# Nanobody swaps against a PHOS32-like universal stress protein

## The target and its site

The target is a universal stress protein, PHOS32-like, from the abalone *Haliotis*; the sequence shown may be one domain of it. Universal stress proteins are a widespread family linked to survival under stress.

Target sequence: MAEKSATSGSRVVVVALDGSEFSQNAFNWYKEHIYRPDDFVIAVHSPEYHHCLNAGHERPDIKQVVDQMEQEQQKKNKMLEGFSALLSDAGMTGKVKSVIGNPGEVIVRIADEENASMIITGARGIGKIRRTLLGSVSDYIVHHSHVPVTVCRR

The binder is a nanobody, a single antibody domain that reaches its target mainly through loops called CDRs. Both chains are numbered sequentially, not by an antibody scheme.

Starting binder sequence: QVQLQESGGGLVQAGGSLRLSCAASGRTSSINAMGWFRQAPGKEREFVAAVFLSGGRTYYADSVKGRFTISRDNAKNTVFLQMNSLKPEDTAVYYCAGSDEYYVYLRHNLMDYWGKGTQVTVSS

The two are predicted to dock like this:
């Protein structure tokens, strides 16, 4: 079923966002130099799985597990609202997705599912310095994408 | 299954006000955004206003900015559309709609759930 394309005839652009300075710089570069007004922009956030709640051998502490789940959901919702605001403030049409998994694999998969024309990504993620080569996520995207990839190094 | 029920439509004179309500029931936890569309006779269904249910951010069509206000209750199961300074051009069937996706701007073909609609008629 090819229901994943948001609009027929529009250029679909996937932008990888993780809240880092690198991903925001990549978005700003896309906005200033590549963006077309009829682009449909899909901002993709892929949080990695967190297993800090290892309850395999712990006694049942259901309230603590529930509280942690609620905190993670609130963080996800806040991040999605922030990315949605980023797109709307720029006057862009599109959507925001948050999918838990391996970020490189998630971003390539969503680009394929959405019939994207290109992927925009930063060279590094959260906590990285600008003087190093590609991070693992951008490296994966470049090697596995079936569409053009713009890697923003700034 | 999600069900959306509109209420509050009716007949009003130009310059008047009307408040629409939309109640969501069923498996509402999947809904990320709710909003309003309208369809006048002979026209395509068009976007009016929307709100994200988790953060409360709102969006409006240019034709209604400053006149309409979308809001929600704290339970996030009911969304309202306050329509002020109504014009004959606002006459339409108003539909409540919901989406499982976080779309920045909504179009009718992107919504997952629809209400049955409520008629709003603005007389001159």
């Amino acid at each position: 079923m090819a229901e994943k394309s948001a609009t027929s005839g529009s250029r679909v652009v996937v932008v990888a966002l993780d809240g880092s300075e690198f991903s925001q710089n990549a978005f700003n570069w896309y906005k200033e130099h590549i963006y077309r007004p009829d682009d449909f922009v899909i901002a993709v956030h892929s949080p990695e799985y967190h297993h800090c709640l290892n309850a395999g051998h712990e006694r049942p502490d259901i309230k603590q597990v529930v509280d942690q789940m609620e905190q993670e959901q609130q963080k996800k919702n806040k991040m999605l609202e922030g990315f949605s605001a980023l797109l709307s403030d720029a006057g862009m049409t599109g959507k925001v997705k948050s999918v838990i998994g391996n970020p490189g694999e998630v971003i390539v998969r969503i680009a394929d599912e959405e019939n994207a024309s290109m992927i925009i990504t930063g060279a590094r993620g959260i906590g990285k310095i600008r003087r190093t080569l590609l991070g693992s996520v951008s490296d994966y995207i470049v090697h596995h994408s079936h569409v053009p990839v713009t890697v923003c190094r700034r | 299954q999600v069900q959306l029920q509109e209420s509050g439509g009716g007949l009003v004179q130009a310059g008047g006000s009307l408040r629409l309500s939309c109640a969501a029931s069923g498996r509402t936890s999947s809904i990320n955004a709710m909003g309003w569309f309208r369809q006048a006779p002979g026209k395509e269904r068009e976007f009016v206003a929307a709100v994200f249910l988790s953060g409360g951010r709102t969006y409006y069509a240019d034709s209604v900015k400053g006149r309409f206000t979308i809001s929600r209750d704290n339970a996030k199961n009911t969304v309202f559309l306050q329509m002020n300074s109504l014009k004959p051009e606002d006459t339409a069937v108003y539909y409540c709609a919901g989406s499982d996706e976080y779309y920045v701007y909504l179009r009718h073909n992107l919504m997952d759930y629809w209400g049955k609609g409520t008629q709003v008629t603005v007389s001159s």

The site combines a target helix (Asn77 to Asp89), a neighbouring strand (Gly94 to Val96, with Phe40 nearby) and two loops (Glu3 to Ala6 and Gly91 to Thr93). It offers greasy patches, acidic Glu81 and Asp89, basic Lys4 and Lys95, and exposed backbone. In the starting model, CDR2 of the binder lies along the helix while CDR3 pairs with the strand.

Nothing here was tested at the bench: structures, contacts and effects on binding are all model predictions. Each step is compared with the baseline, the best design so far.

## Arg57 to Thr

The first swap changes Arg57, in the binder's CDR2, to Thr, and it ranks far worse; the baseline stays. Arg57 lies against the target's Ala85 and hydrogen-bonds to Ser88. With Thr, the model finds no placement it trusts. Thr is shorter and uncharged, so it probably cannot replace Arg's reach along the helix.

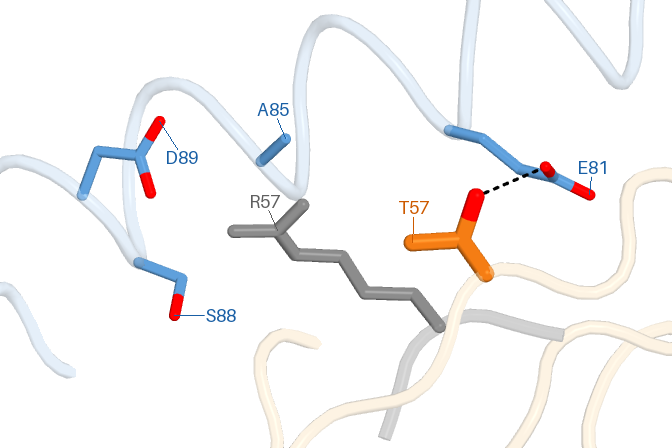
Arg57 to Thr, with the old side chain in gray, the new one in orange and target residues Glu81, Ala85, Ser88 and Asp89 in blue. The close-ups each come from a single predicted structure, whose polar contacts are dashed; the text goes by what most predictions agree on, which may be fewer bonds.

## Leu110 to Tyr

At position 110, late in CDR3, Leu becomes Tyr. This ranks far better, and Tyr110 joins the baseline. Both side chains rest on the target's Ala6, so the listed contacts do not account for so large a predicted gain. Tyr's larger, partly polar ring may simply suit this mixed loop region better.

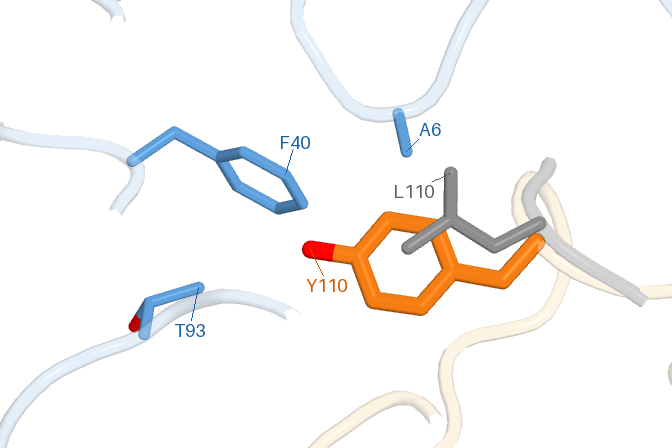
Leu110 to Tyr, with target residues Ala6, Phe40 and Thr93.

## Tyr102 to Trp

Tyr102, in CDR3, is swapped to Trp and the design ranks far worse, so Tyr102 is kept. Tyr covers the target's Leu80 and Ser84, and its backbone pairs with that of Val96. Trp keeps the pairing and Leu80, gives up Ser84, and gains Glu81 and Val96. These contacts do not explain the predicted drop.

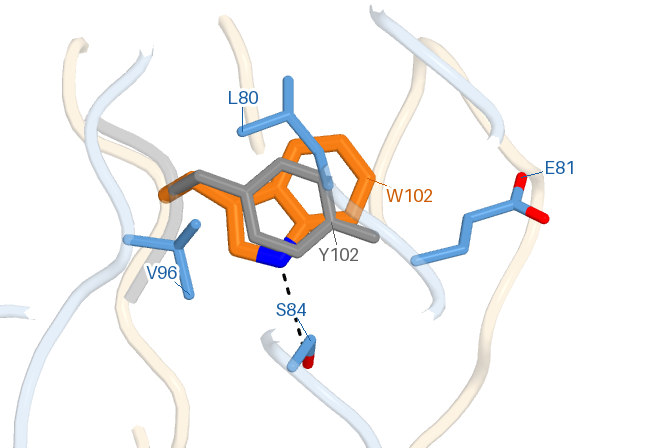
Tyr102 to Trp, with target residues Leu80, Glu81, Ser84 and Val96.

## Tyr102 to Trp, Val104 to Ser, Leu106 to Phe

Three CDR3 swaps are made together here: Tyr102 to Trp, Val104 to Ser and Leu106 to Phe. The set ranks better, and all three enter the baseline.

Trp102 now reaches Asn77 as well as Leu80, Glu81 and Val96. Val104 sat against Leu87, Ser88 and Gly94; Ser104 keeps the first two, and its side chain hydrogen-bonds to the backbone of Met92 and Gly94. Its own backbone also bonds to Ser88 and still pairs with Gly94. Position 106 has no lasting target contact before or after. Elsewhere, the binder's Phe52 and Gly56 gain contacts with the helix, while Glu101 loses its contacts with Lys95 and Lys97.

A small polar Ser plausibly suits exposed backbone better than greasy Val. Since Trp102 alone ranked far worse, its value seems to depend on its partners, but the gain cannot be divided between them.

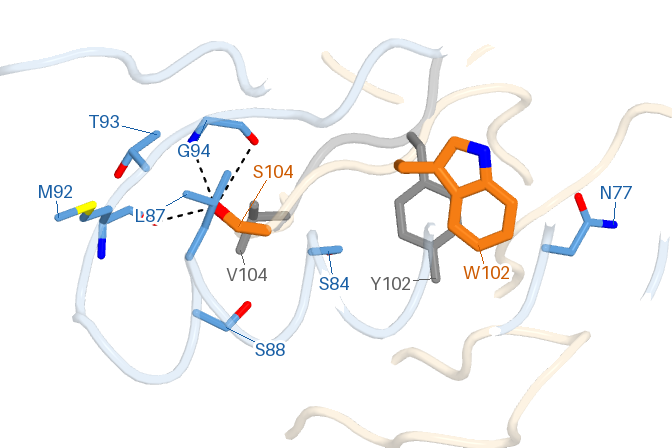
Val104 to Ser and Tyr102 to Trp, with target residues Asn77, Ser84, Leu87, Ser88, Met92, Thr93 and Gly94.

## Ser54 to Asn, Gly55 to Lys, Arg57 to Tyr

This step alters three CDR2 residues, Ser54 to Asn, Gly55 to Lys and Arg57 to Tyr, and ranks far worse. None is carried forward. In the baseline, Ser54 touches Asn77, the backbones of Gly55 and Arg57 bond to Glu81, and Arg57 also covers Ala85 and forms a salt bridge with Asp89. The model loses its trusted placement altogether. Tyr cannot supply the positive charge that Asp89 attracts, which may contribute, though the three effects are not separated.

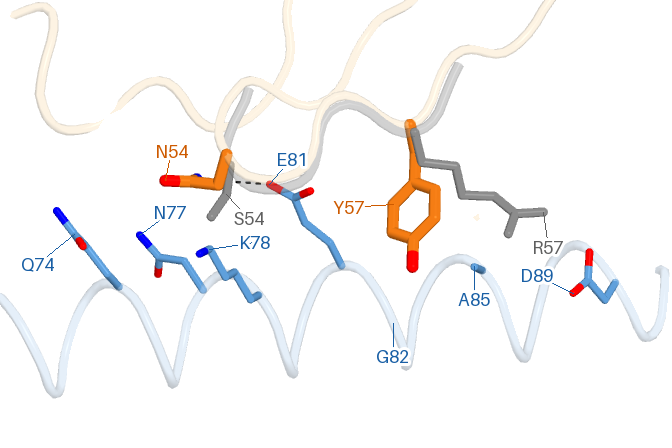
Arg57 to Tyr and Ser54 to Asn, with target residues Gln74, Asn77, Lys78, Glu81, Gly82, Ala85 and Asp89.

## Phe52 to Trp, Trp102 to Ala, Tyr110 to Arg

Phe52 in CDR2 becomes Trp, while in CDR3 Trp102 becomes Ala and Tyr110 becomes Arg; together they rank far worse, and the baseline is unchanged. Trp52 adds Leu80 to its contacts with Glu81 and Ser84. Ala102 retains only Val96, losing Asn77, Leu80 and Glu81. Arg110 lies on Phe40, where Tyr made only light contact with Phe40 and Thr93. The binder's Tyr59 also loses Ser88. Removing Trp102's broad surface is a likely contributor, not a proven cause.

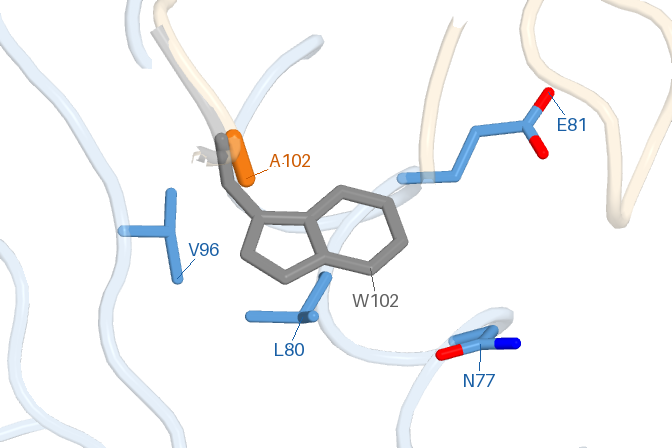
Trp102 to Ala, with target residues Asn77, Leu80, Glu81 and Val96.

## Met111 to Phe

Met111, near the end of CDR3, is changed to Phe. The result ranks worse, and Met stays. Neither side chain has a lasting target contact. Elsewhere, Arg57 gains contact with Glu81 and Tyr59 loses its hydrogen bond to Ser88. Any effect is probably indirect, and the contacts leave its cause open.

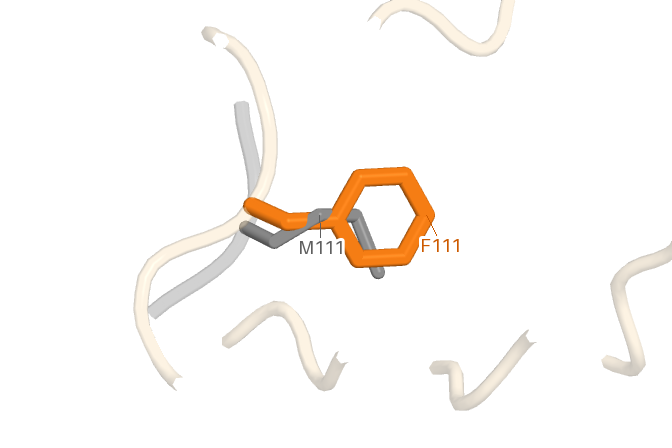
Met111 to Phe, with no target residue close enough to be drawn.

## Arg57 to Ser, Trp102 to Phe, Ser104 to Thr

Arg57 to Ser in CDR2 is combined with Trp102 to Phe and Ser104 to Thr in CDR3, and the design ranks far worse. The baseline holds. It relies on Arg57 at Glu81, Ala85 and Asp89, on Trp102 across the helix and Val96, and on Ser104 at the backbone of Met92 and Gly94. No trusted placement survives the changes. Ser is too short and neutral to replace Arg's link to Asp89, but the other swaps may matter too.

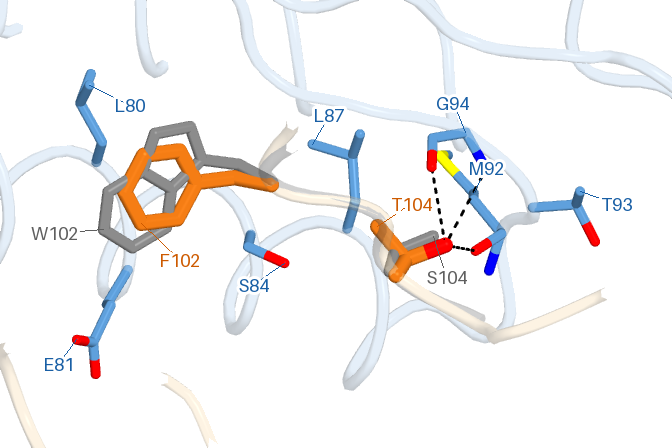
Ser104 to Thr and Trp102 to Phe, with target residues Leu80, Glu81, Ser84, Leu87, Met92, Thr93 and Gly94.

## Tyr103 to Ile

With Tyr103 in CDR3 swapped to Ile, the design ranks far worse and Tyr is retained. The backbone hydrogen bond to Ser84 persists, but the side chain's contact with Lys95 goes. Glu101 gains a salt bridge with Lys95 and Tyr110 gains contact with Thr93, while Tyr59 loses its bond to Ser88. Ile lacks the aromatic ring that probably helps cover Lys95.

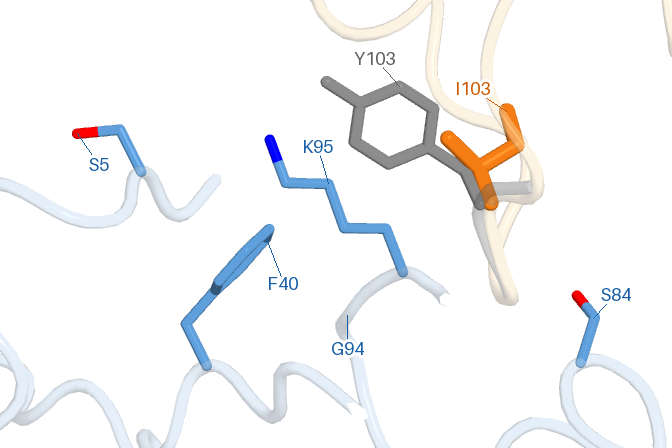
Tyr103 to Ile, with target residues Ser5, Phe40, Ser84, Gly94 and Lys95.

## Tyr110 to Trp

Tyr110, in CDR3, becomes Trp, and the design ranks about level with the baseline, which keeps Tyr. Trp sits more firmly against Ala6, Phe40 and Thr93, where Tyr makes only light contact with the last two. The added contact brings no clear predicted benefit; one large aromatic seems to serve about as well as the other.

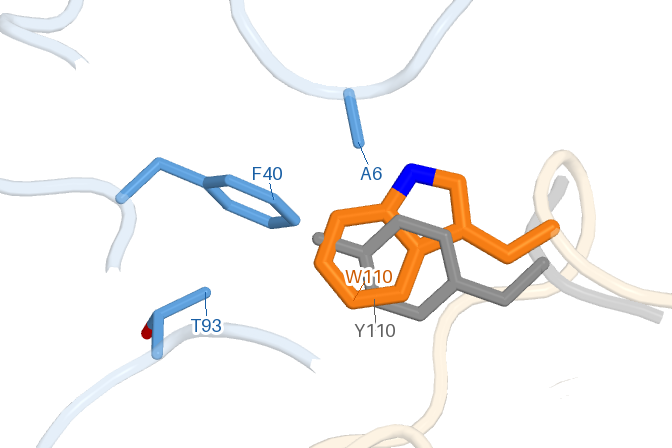
Tyr110 to Trp, with target residues Ala6, Phe40 and Thr93.

## Gly56 to Arg

Gly56, in CDR2, is swapped to Arg; this ranks far worse and is not kept. Gly56's backbone hydrogen bond to Glu81 disappears, and Arg finds no lasting contact of its own. Ser54 and Arg57 gain contacts with Glu81, but Tyr59 loses Ser88 entirely. The bulk of Arg probably disturbs a turn that Gly fits easily.

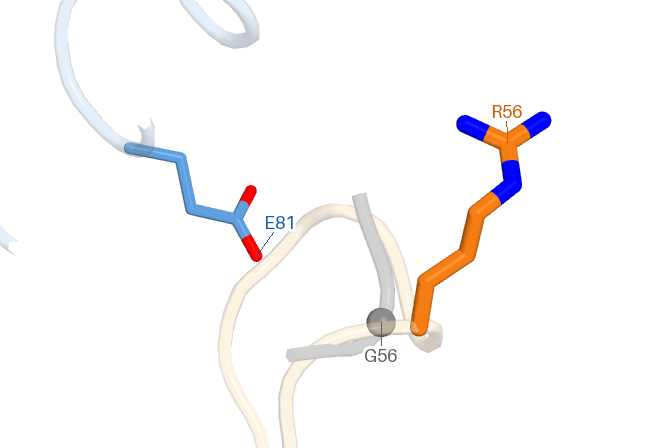
Gly56 to Arg, with target residue Glu81.

## Tyr105 to Lys

Tyr105, in CDR3, is changed to Lys. The design ranks better, and Lys105 joins the baseline. Tyr rests against Thr93; Lys keeps that contact and adds side-chain hydrogen bonds to Thr93 and to the backbone of Gly91. Arg57 also gains contact with Glu81, and Asp112 forms a salt bridge with Lys4. A long, polar side chain plausibly suits this exposed loop.

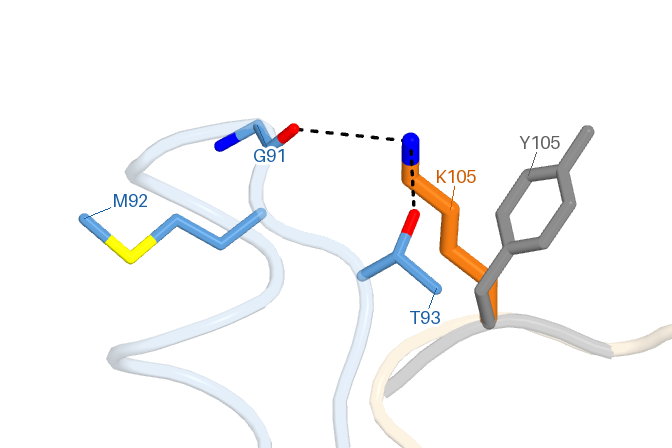
Tyr105 to Lys, with target residues Gly91, Met92 and Thr93.

## Trp102 to Leu

At position 102 in CDR3, Trp gives way to Leu, and the design ranks far worse; Trp remains. Leu holds Leu80, Val96 and the backbone pairing, but loses Asn77 and Glu81. Arg57's salt bridge with Asp89 also goes. Leu is greasy but smaller and not aromatic, so it probably covers too little of the helix.

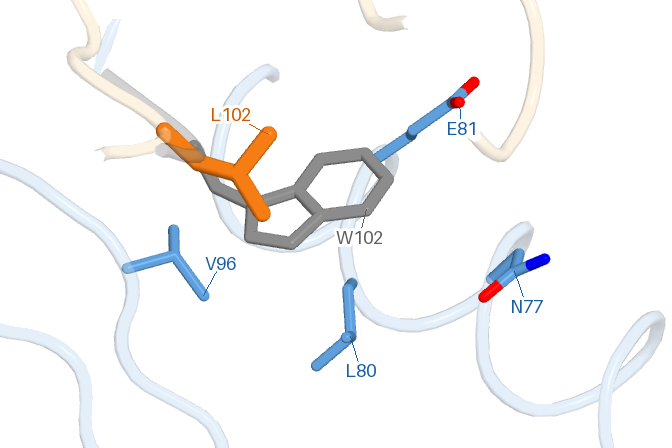
Trp102 to Leu, with target residues Asn77, Leu80, Glu81 and Val96.

## Ser104 to Thr, Asn109 to Ser, Asp112 to Glu

Three CDR3 swaps, Ser104 to Thr, Asn109 to Ser and Asp112 to Glu, rank far worse together, and none is kept. Thr104 retains its side-chain bonds to the backbone of Met92 and Gly94, but its own backbone loses Ser88. Ser109 keeps only a light touch on Lys4, without Glu3 and Ser5. Glu112 no longer forms the salt bridge with Lys4. Glu has Asp's charge but is longer, which may misplace it; the separate effects remain unknown.

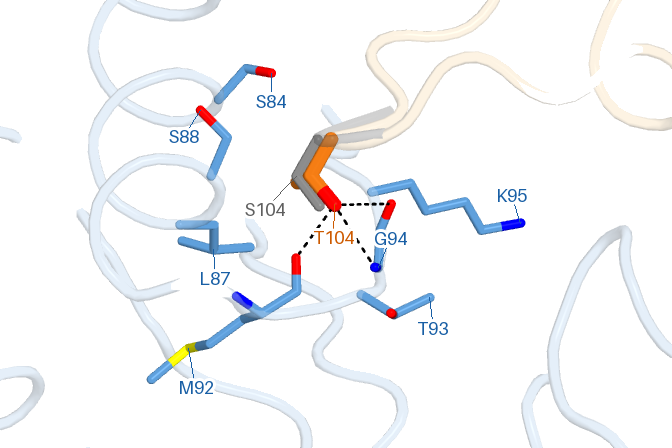
Ser104 to Thr, with target residues Ser84, Leu87, Ser88, Met92, Thr93, Gly94 and Lys95.

## Tyr103 to Phe

Tyr103 in CDR3 becomes Phe, and the design ranks about the same as the baseline, which keeps Tyr. Phe loses contact with Phe40 but retains Lys95 and the backbone bond to Ser84. Arg57 loses its contact with Glu81. Phe differs from Tyr only by a hydroxyl group, so the ring appears to matter more than that group.

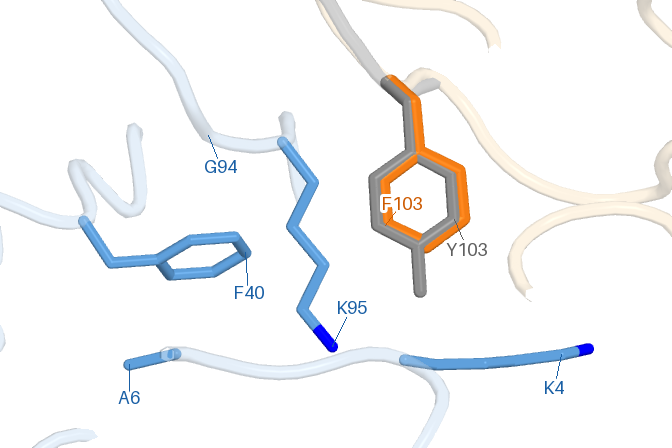
Tyr103 to Phe, with target residues Lys4, Ala6, Phe40, Gly94 and Lys95.

## Gly56 to Arg, with Lys105 in the baseline

The CDR2 swap of Gly56 to Arg is now made beside Lys105, and it ranks worse; Gly stays. Again the backbone bond to Glu81 is lost, leaving Arg only a light touch there, and Arg57 also loses its contact with Glu81. Arg's opposite charge does not seem to make up for its bulk.

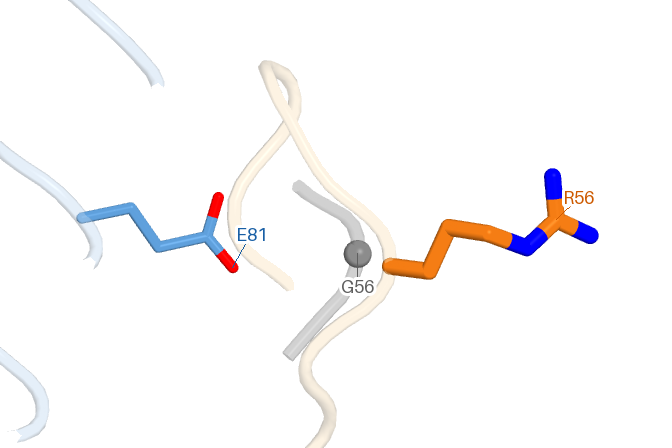
Gly56 to Arg, with target residue Glu81.

## Gly56 to Asn, Arg57 to Thr, Tyr59 to Gln

Gly56 to Asn, Arg57 to Thr and Tyr59 to Gln, all in CDR2, are made together and rank far worse, leaving the baseline in place. Asn56 loses the backbone bond to Glu81. Thr57 keeps its own and adds a side-chain bond there, but gives up Ala85 and Asp89. Gln59 barely reaches Ser88, which Tyr both covers and hydrogen-bonds. Ser54 gains a bond to Glu81. Losing Arg57's charge near Asp89 probably hurts, though the shares cannot be separated.

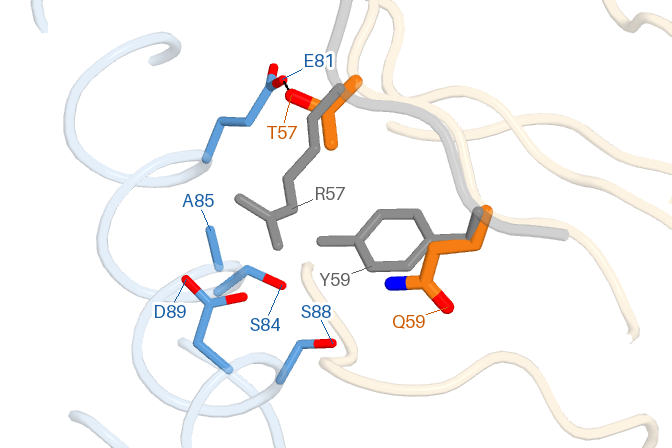
Arg57 to Thr and Tyr59 to Gln, with target residues Glu81, Ser84, Ala85, Ser88 and Asp89.

## The best design

The best design is the baseline set by Tyr105 to Lys. It carries Trp102, Ser104, Lys105, Phe106 and Tyr110, and ranks far better than the start, with an interface the model predicts confidently.

Final binder sequence: QVQLQESGGGLVQAGGSLRLSCAASGRTSSINAMGWFRQAPGKEREFVAAVFLSGGRTYYADSVKGRFTISRDNAKNTVFLQMNSLKPEDTAVYYCAGSDEWYSKFRHNYMDYWGKGTQVTVSS

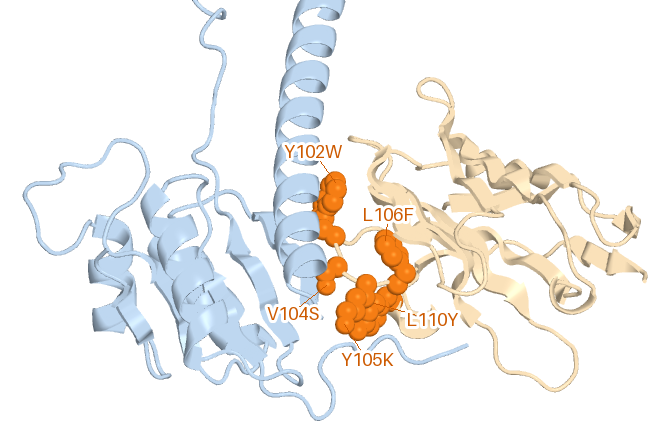
The whole final complex, with the target in pale blue, the binder in pale orange and the side chains that differ from the start as orange spheres.

## What this target wants from a binder

The predictions favor a CDR2 that follows the acidic helix. Position 57 wants Arg, long and positive, near Asp89: Thr alone ranks far worse in the starting design, and every later set that replaces Arg also fails to improve. Position 56 wants Gly, since Arg there ranks worse against two baselines. Tyr59 appears useful at Ser88, but was changed only alongside other residues.

In CDR3, position 102 favors Trp once Ser104 and Phe106 are present; Leu alone then ranks far worse. Trp did not help by itself earlier, so it should be judged with its neighbours. Position 103 needs an aromatic ring, with Tyr and Phe about equal and Ile far worse. Position 110 also favors a large aromatic, Tyr or Trp, over Leu. Lys at 105 suits the exposed loop around Gly91 and Thr93. Small, polar Ser at 104 fits the strand's backbone, though neither its arrival nor its replacement by Thr was tested alone.

What to avoid is bulk at Gly56, short or neutral replacements for Arg57, and the loss of aromatic surface at 102 or 103. Even Met111, without a lasting target contact, is better left alone than changed to Phe. More contacts do not guarantee a better predicted rank, as Trp at 110 shows.